Substitutions in a minibinder against a Galdieria VOC domain protein

The target is a VOC domain-containing protein from Galdieria, and the sequence used here may be a single domain of it. The binding site spans helices, strands and loops, and mixes hydrophobic side chains with charged ones. The binder is a 67-residue minibinder that meets it with two helices.

Target sequence: MKANLDHIVINAFDVDILLRFYSDLLEFPSVRLTEWRQGKVPFPSVRLNEETIIDLFPAKLWKGESNVVRDSTTLNVNHFCITLAKTDWNYLVKKLAQHNINPESGPKVLFGAKGNGTSIYIRDPENNLVELRYYED

Starting design: SPLSEEEKRERIRAEQRRYLAALRSLRESFERHLAETGDPDDYAKFYAAALATTRRFQRRVREILAQ

Modelled complex:
């Protein structure tokens, strides 16, 4: 069986704070942002490439009255990884340093989908662990 | 003494409301500064405050659940 990852969904407490991180800082284009602000769609996304997006669920879509413990605790997902071209990875590493955003870990050489790659680990403002990696060509 | 499950839920709901208000306040303050100056703001301070606020919220939830 073969598959591709189409998207992941972040249960956001504040979508706009996450947009500042993923769209403004990391420079991933927004998807349906204008439509979301107009109330035409229930959530915006950010785009990683032509095949993959990250959905940002506003609290009203996922925060329930009946399971506040689950809504307030971390799920069984440790992190997610975004692959970048080496030049874009180097650019973002420099930009993060300019904003005093230090990686929690790395640079390190670690095994990934295409074999060994170079990774850093950063936190978004809602404390999700994000791995940024590149592969040598 | 140990908290009941309902008491834990009530305290966590209060922490969630406080957290949401804190994030909204930080975001509105950053947006106001950016609009007033017209220049890129020092995103580093906003990022650090947001992350610290999130970690405090998560720590408070863990403390409540441990009781």
């Amino acid at each position: 069986m073969k598959a591709n990852l189409d998207h992941i969904v972040i249960n956001a407490f504040d979508v706009d704070i996450l947009l500042r991180f993923y769209s403004d800082l990391l420079e991933f284009p927004s998807v349906r942002l204008t439509e979301w602000r107009q109330g035409k769609v229930p959530f915006p996304s950010v785009r990683l490439n032509e095949e993959t997006i990250i959905d940002l669920f506003p609290a009203k879509l996922w925060k329930g009255e009946s399971n506040v413990v689950r809504d307030s605790t971390t799920l069984n997902v440790n992190h997610f990884c975004i692959t970048l071209a080496k030049t874009d990875w180097n650019y973002l590493v420099k930009k993060l340093a300019q904003h005093n955003i230090n990686p929690e870990s790395g640079p390190k050489v670690l095994f990934g989908a295409k074999g060994n790659g170079t990774s850093i680990y950063i936190r978004d403002p809602e404390n999700n662990l994000v791995e940024l990696r590149y592969y040598e060509d | 003494s140990p908290l009941s499950e309902e008491e834990k839920r009530e305290r966590i709901r209060a922490e969630q409301r406080r957290y949401l208000a804190a994030l909204r306040s930080l975001r509105e303050s950053f947006e106001r500064h950016l609009a007033e100056t017209g220049d890129p703001d020092d995103y580093a301070k906003f990022y650090a405050a947001a992350l610290a606020t999130t970690r405090r919220f998560q720590r408070r939830v863990r403390e409540i659940l441990a009781q």

The binder's first helix runs past target V68, F13, D14, I17 and R20. Its second helix faces target F21, L25, H99 and I101, and the stretch from target R123 to N127. All structures and changes in binding described here come from computation, not experiment. Each variant is made from, and compared with, the best design so far, called the reference. Substitutions are always in the binder, and target residues are labelled as such.

1. Y43N replaces a tyrosine in the second helix that packs against target L25, H99 and I101. The substitution is predicted to weaken binding. The asparagine only grazes target H99, and nearby binder Y47 moves its hydrogen bond from the backbone of target R123 to that of target R20. The short amide probably cannot cover the surface that the ring did.

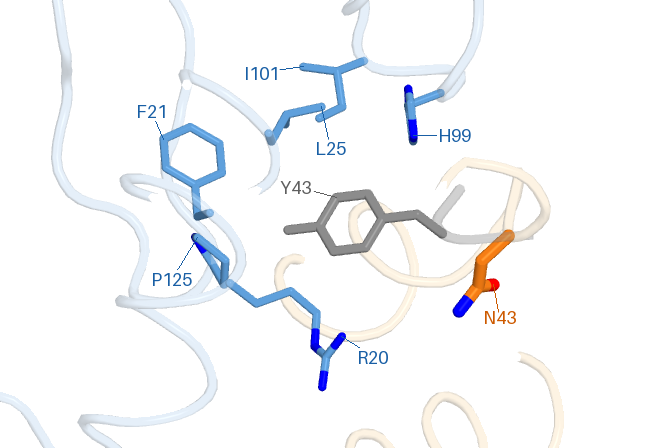
Y43N near target L25, H99 and I101, with the old side chain in gray, the new one in orange and target residues in blue. Only one of the repeated predictions is pictured each time, with dashes for its possible hydrogen bonds; the text follows the consensus of the predictions, so the two can differ.

2. F30Y adds a hydroxyl to a first-helix ring that lies against target R20. Predicted binding is essentially unchanged, so the starting design remains the reference. The tyrosine makes the same contact, which suggests that either ring suits the arginine and the hydroxyl adds little.

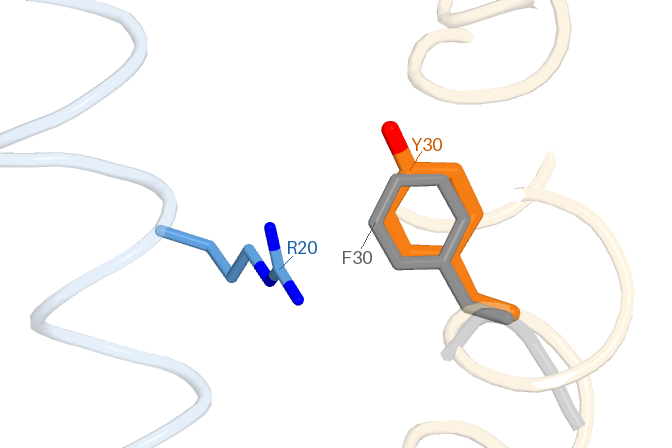
F30Y beside target R20.

3. R9K/Y19F/A50P/R55M alters both helices. R9 packs on target V68, Y19 on target F13, and A50 just reaches target P125. R55 forms a salt bridge with target E104 and a hydrogen bond with target N127, while lying near the like charge of target R123. The result is a predicted loss. K9 and F19 keep their partners, P50 meets target I17, and M55 only packs on target N127. The lost polar bonds and a mid-helix proline, which lacks a backbone NH, are both plausible causes.

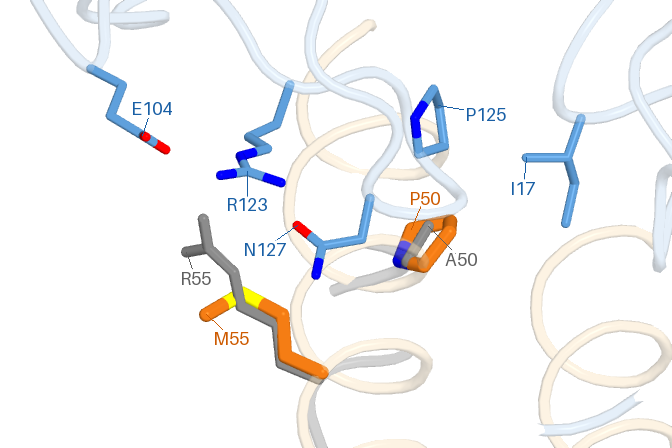
R55M and A50P with target I17, E104, R123, P125 and N127.

4. In R17D/L20E/F30Y/A44P, the old R17 has no steady contact, L20 packs on target F13, F30 on target R20 and A44 on target H99. This combination is expected to help, and it becomes the reference. E20 keeps the packing on target F13 and adds a salt bridge to target K63, which D17 also brushes. Y30 and P44 retain their partners. Acids beside the lysine are a likely explanation, especially as F30Y was neutral alone, but no variant isolates their effect.

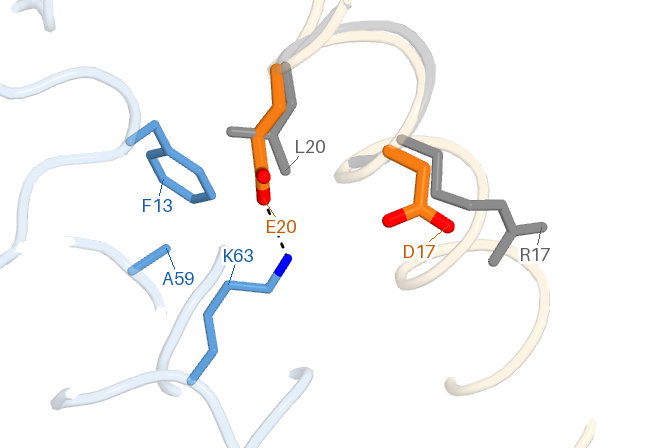
L20E and R17D near target F13, A59 and K63.

5. Y43L puts an aliphatic side chain in place of the ring that rests on target L25, H99 and I101. It is predicted to weaken binding greatly. Leucine holds on to target H99 alone. Hydrophobicity by itself seems insufficient here, perhaps because a shorter, branched side chain cannot match the reach of tyrosine.

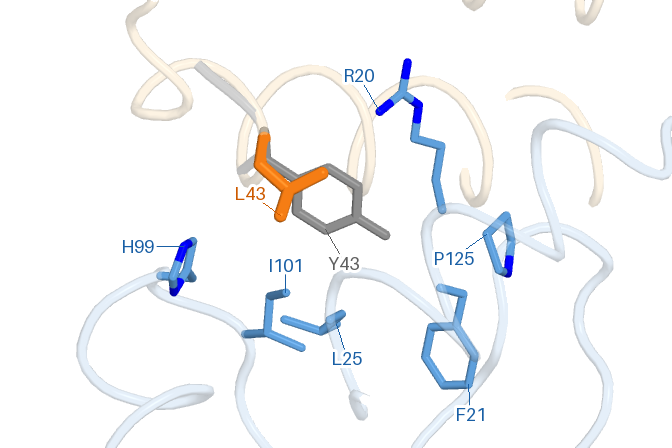
Y43L near target L25, H99 and I101.

6. Q16R/L23R/L51A changes Q16, which packs on target F13 and hydrogen bonds to target S72; L23, which packs on target D14 and I17; and L51, which packs on target R123 and N127. A large loss is predicted. The model cannot place this binder with confidence, so its new contacts are unknown. Introducing long cations while removing leucine packing from both helices may be too disruptive, though the blame cannot be divided.

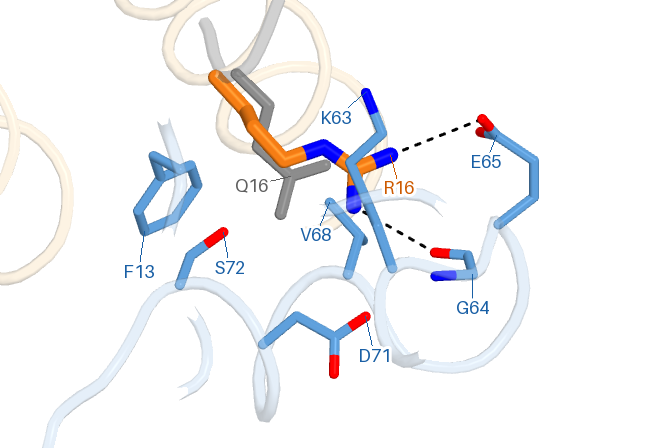
Q16R with target F13, K63, V68 and S72.

7. R9E/Y43E/V61E places glutamates where R9 touches target V68, Y43 touches target L25, H99 and I101, and V61 touches target S72. The variant is expected neither to help nor to hurt, and is not kept. E9 and E61 have no steady partners, while E43 packs on target H99 and hydrogen bonds to it. That bond may offset the lost ring, or the other substitutions may compensate. Either way, tyrosine is not the only workable residue at position 43.

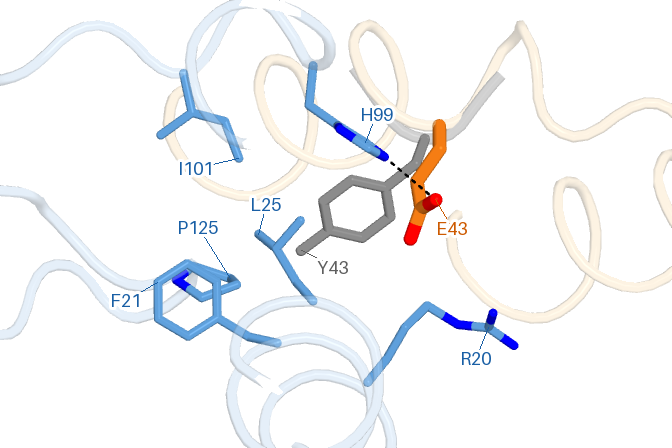
Y43E near target L25, H99 and I101.

8. Y47M replaces a second-helix tyrosine that packs among target F21, I101, R123 and P125 and hydrogen bonds to the backbone of target R123. The substitution is expected to hurt. Methionine keeps only the contact with target P125. A flexible chain probably fills this hollow less well than a ring, and it has no hydroxyl to offer the backbone.

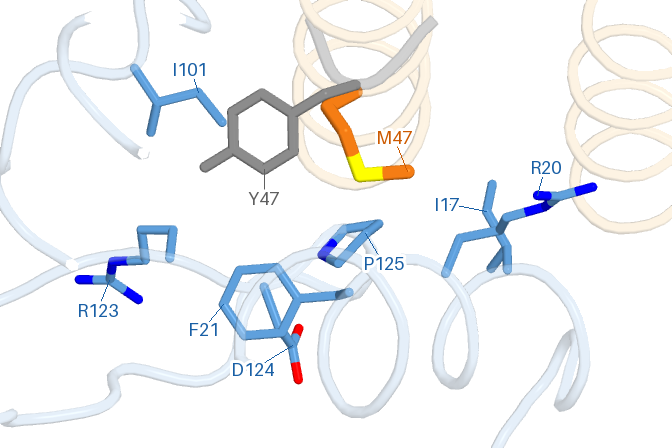
Y47M among target F21, I101, R123 and P125.

9. P44N exchanges the proline near the start of the second helix, which packs on target H99. There is no appreciable predicted gain or loss, and proline stays. Asparagine rests on the same histidine, as alanine did originally, so the position appears to accept various small residues.

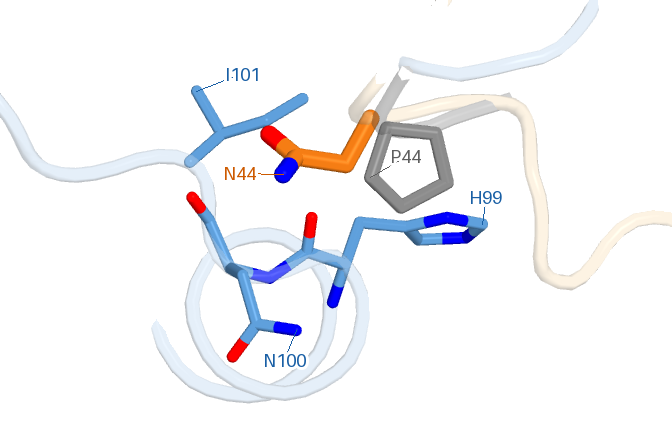
P44N beside target H99, N100 and I101.

10. D17E/L23I/Y47R alters D17, at the fringe of target K63; L23, against target D14 and I17; and Y47, among target F21, I101, R123 and P125. Binding is predicted to weaken sharply. E17 has no steady contact, and I23 keeps the leucine's partners. R47 retains target I101 and the backbone hydrogen bond to target R123, but loses the remaining packing. A charge in this largely hydrophobic hollow is the likeliest problem, although the other substitutions may contribute.

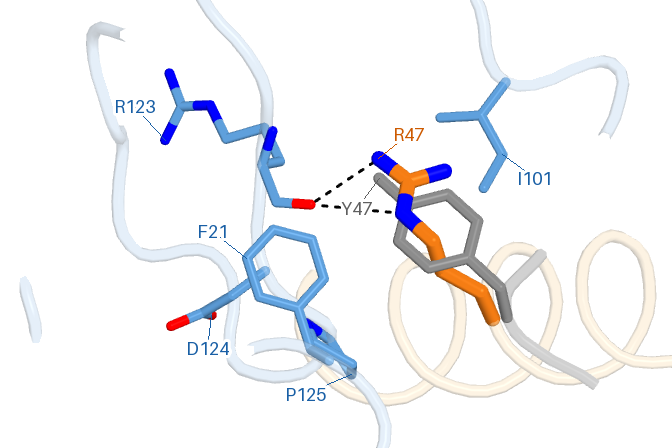
Y47R among target F21, I101, R123 and P125.

11. E20D/R27A/Q58M changes a set of polar residues. E20 packs on target F13 and pairs with target K63, R27 lies across target D14, D16 and I17 with a salt bridge to D14, and Q58 hydrogen bonds to target N127. Together they give a predicted loss. D20 keeps its salt bridge but leaves target F13, A27 touches only target I17, and M58 packs on target N127 without the hydrogen bond. Each gives something up, so the cost may be shared.

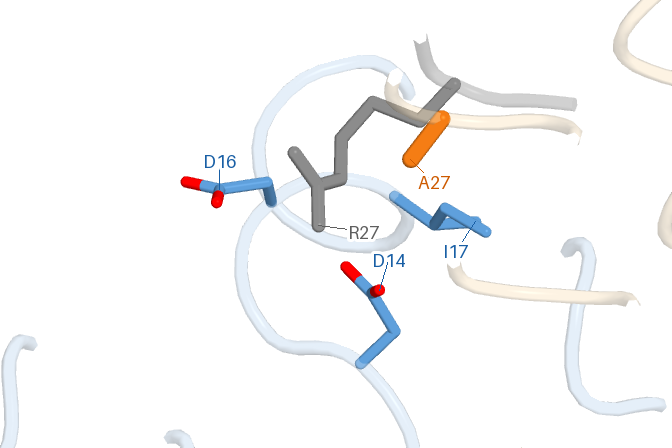
R27A beside target D14, D16 and I17.

12. R27K swaps one cation for another where the arginine packs on target D14, D16 and I17 and pairs with D14. Predicted binding stays about level, and arginine is retained. Lysine preserves the packing and forms salt bridges with both target aspartates. A long, positively charged side chain seems to be enough, and an extra salt bridge in a model need not bring a gain.

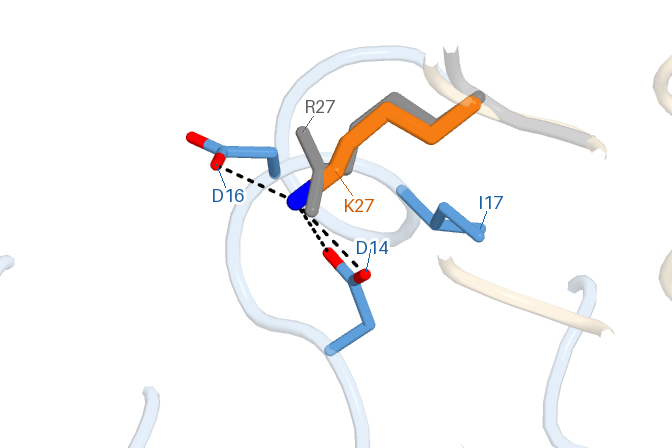
R27K beside target D14, D16 and I17.

13. I12L/V61P/L65Y lies toward the binder's termini, where I12 packs on target V68, V61 on target S72 and L65 on target V69. The expected effect is negligible, and the reference stands. L12 shifts to target V69, P61 skims target D71, and Y65 has no steady partner. Hydrogen bonds from binder R13 and Q16 to the same target loop also vanish, suggesting that this end of the interface contributes little.

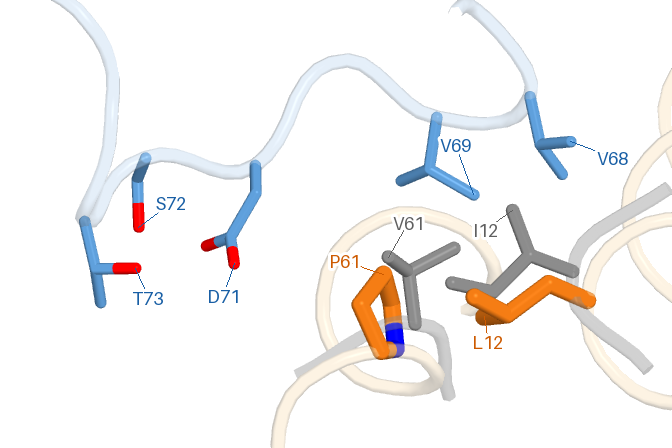
I12L and V61P along the target loop from V68 to T73.

14. R9D reverses the charge of a first-helix residue that packs on target V68. It is predicted neither to strengthen nor to weaken binding, and is not adopted. D9 keeps that packing, and both it and binder E5 form salt bridges with target R70. Binder Q16 and F57 meanwhile lose target S72. The loop appears to trade one set of contacts for another of similar worth.

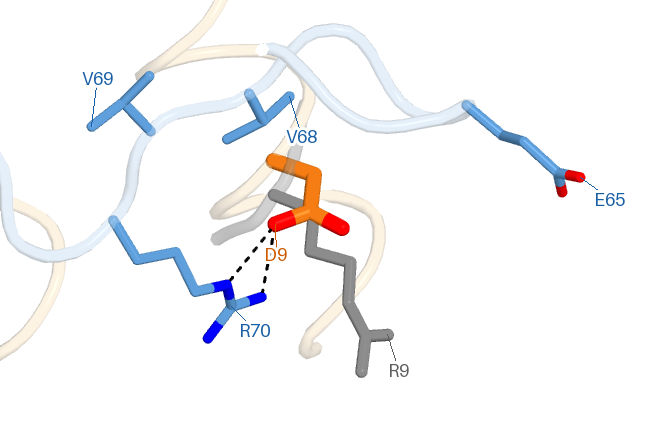
R9D near target E65, V68, V69 and R70.

15. Y30T/Y43N/F57W replaces the aromatic residues that pack on target R20 (Y30), on target L25, H99 and I101 (Y43), and on target F13 and S72 (F57). This variant is expected to hurt badly. T30 hardly reaches the arginine and N43 has no steady contact, while W57 keeps both partners. Y43N was already unfavorable in the starting design, and losing the ring at position 30 may compound the damage.

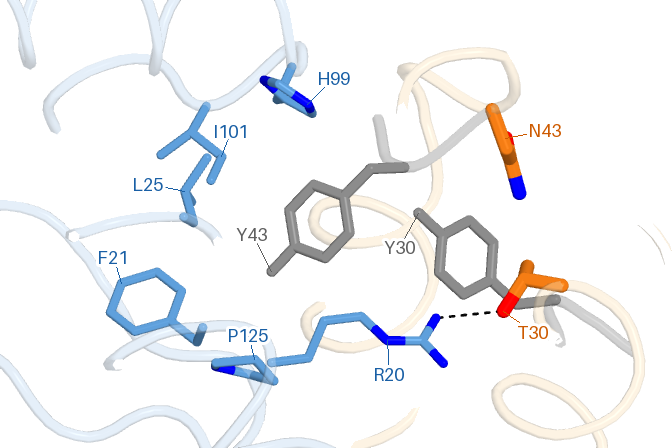
Y43N and Y30T with target R20, L25, H99 and I101.

16. Y47V substitutes a small branched residue for the tyrosine that contacts target F21, I101, R123 and P125. A loss is predicted. Valine makes only glancing contact with target I101 and cannot supply the side-chain hydrogen bond. Taken with methionine and arginine, this suggests that the hollow favors both the ring's shape and its polar tip.

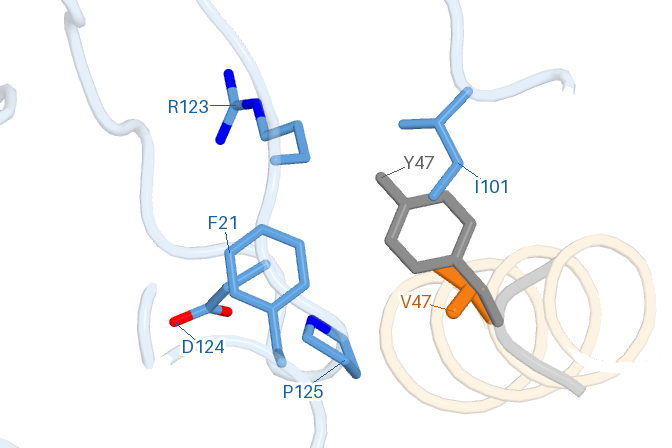
Y47V among target F21, I101, R123 and P125.

17. T54S removes a methyl group from a second-helix residue that hydrogen bonds to the backbone of target P125 and packs on target E126. The substitution is predicted to strengthen binding and is carried into the reference. Serine keeps both interactions, while binder L23 now packs on target E126 and binder R55 on target N127. Some contacts with the loop around target V68 fall away. The smaller side chain may let the helices settle closer to target P125 through N127.

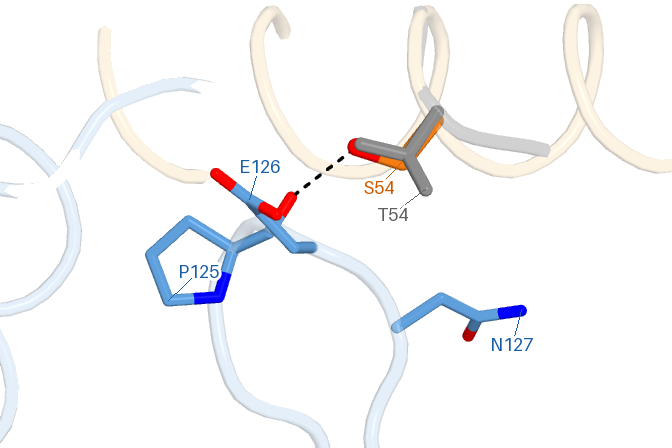
T54S beside target P125, E126 and N127.

18. Y19I/F46L/E63A changes Y19, which packs on target F13; F46, which packs on target I17; and E63, which has no steady contact. The outcome is a predicted gain, making this the new reference. I19 stays on target F13, L46 lightly touches target I17 and R20, and A63 remains out of contact. Binder A50 now packs on target I17 and P125, and binder L51 forms a backbone-to-backbone hydrogen bond with target P125. Reduced bulk may allow a closer fit, but no single substitution can be credited.

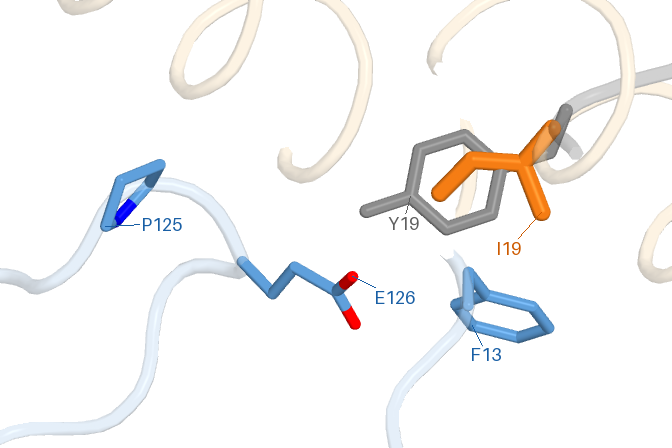
Y19I with target F13, P125 and E126.

19. L51Y/S54A/L65E is confined to the second helix. L51 packs on target R123 and N127 and bonds through its backbone to target P125, S54 hydrogen bonds to the backbone of target P125 and packs on target E126, and L65 grazes target D71, T73 and T74. The set is expected to hurt and is dropped. Y51 keeps the leucine's contacts, A54 loses the hydrogen bond, E65 has no steady partner, and binder R55 loses its salt bridge to target E104. The missing hydroxyl and salt bridge are plausible causes.

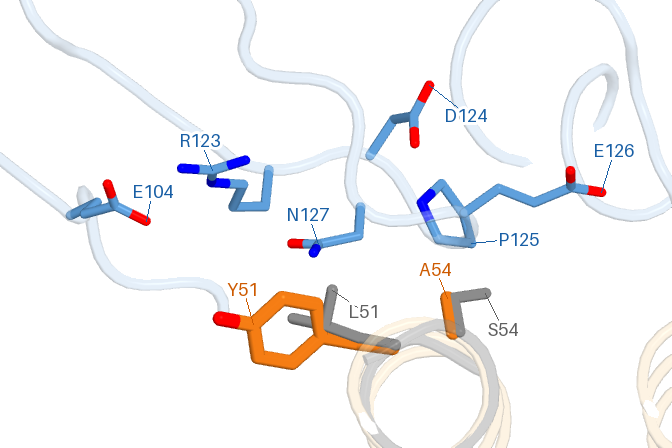
L51Y and S54A with target E104, R123, P125, E126 and N127.

The best design overall is variant 18, which carries R17D/Y19I/L20E/F30Y/A44P/F46L/T54S/E63A. It shows a large predicted gain over the starting design, and its interface is modelled with confidence.

Final design: SPLSEEEKRERIRAEQDRIEAALRSLRESYERHLAETGDPDDYPKLYAAALATSRRFQRRVRAILAQ

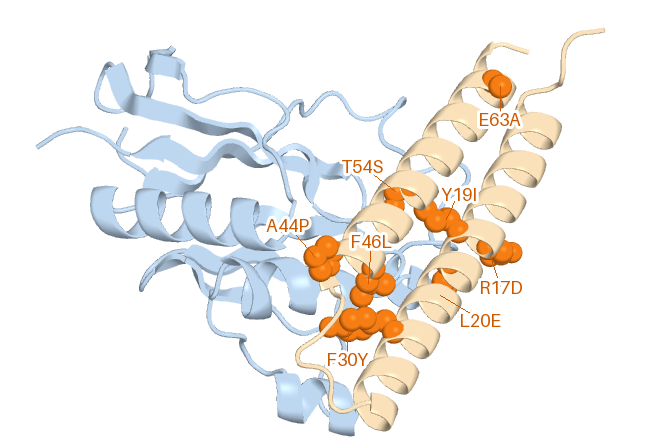
The final complex, with the target in pale blue, the binder in pale orange and side chains that differ from the start as orange spheres.

The predictions favor a close fit between the binder's second helix and target R123 through N127. They favor tyrosine at binder position 47, filling the hollow by target F21, I101 and P125 and bonding to the backbone of target R123. Position 54 does best with serine, a small hydroxyl for the backbone of target P125. The best design surrounds these with A50, L51, R55 paired with target E104, and Q58 bonded to target N127, although these positions were changed only in combinations. Tyrosine is also the safest choice at 43, even though it ends up packing on target R20, and glutamate was tolerated there in one combination.

Along the first helix, the predictions favor matching the target's charges: acids at 17 and 20 near target K63, and arginine or lysine at 27 near target D14 and D16. Between and beside these, the best design has hydrophobic residues at 19 and 23, against target F13 and I17, and an aromatic ring at 30 against target R20.

Positions 9, 12, 44 and 61 appear tolerant, and new salt bridges to the loop around target V68 bring no predicted benefit. The changes to avoid are replacing Y47 and putting asparagine or leucine at 43. With less certainty, the predictions also argue against a proline at 50, arginines at 16 and 23, and removing the polar groups at 27, 54, 55 and 58.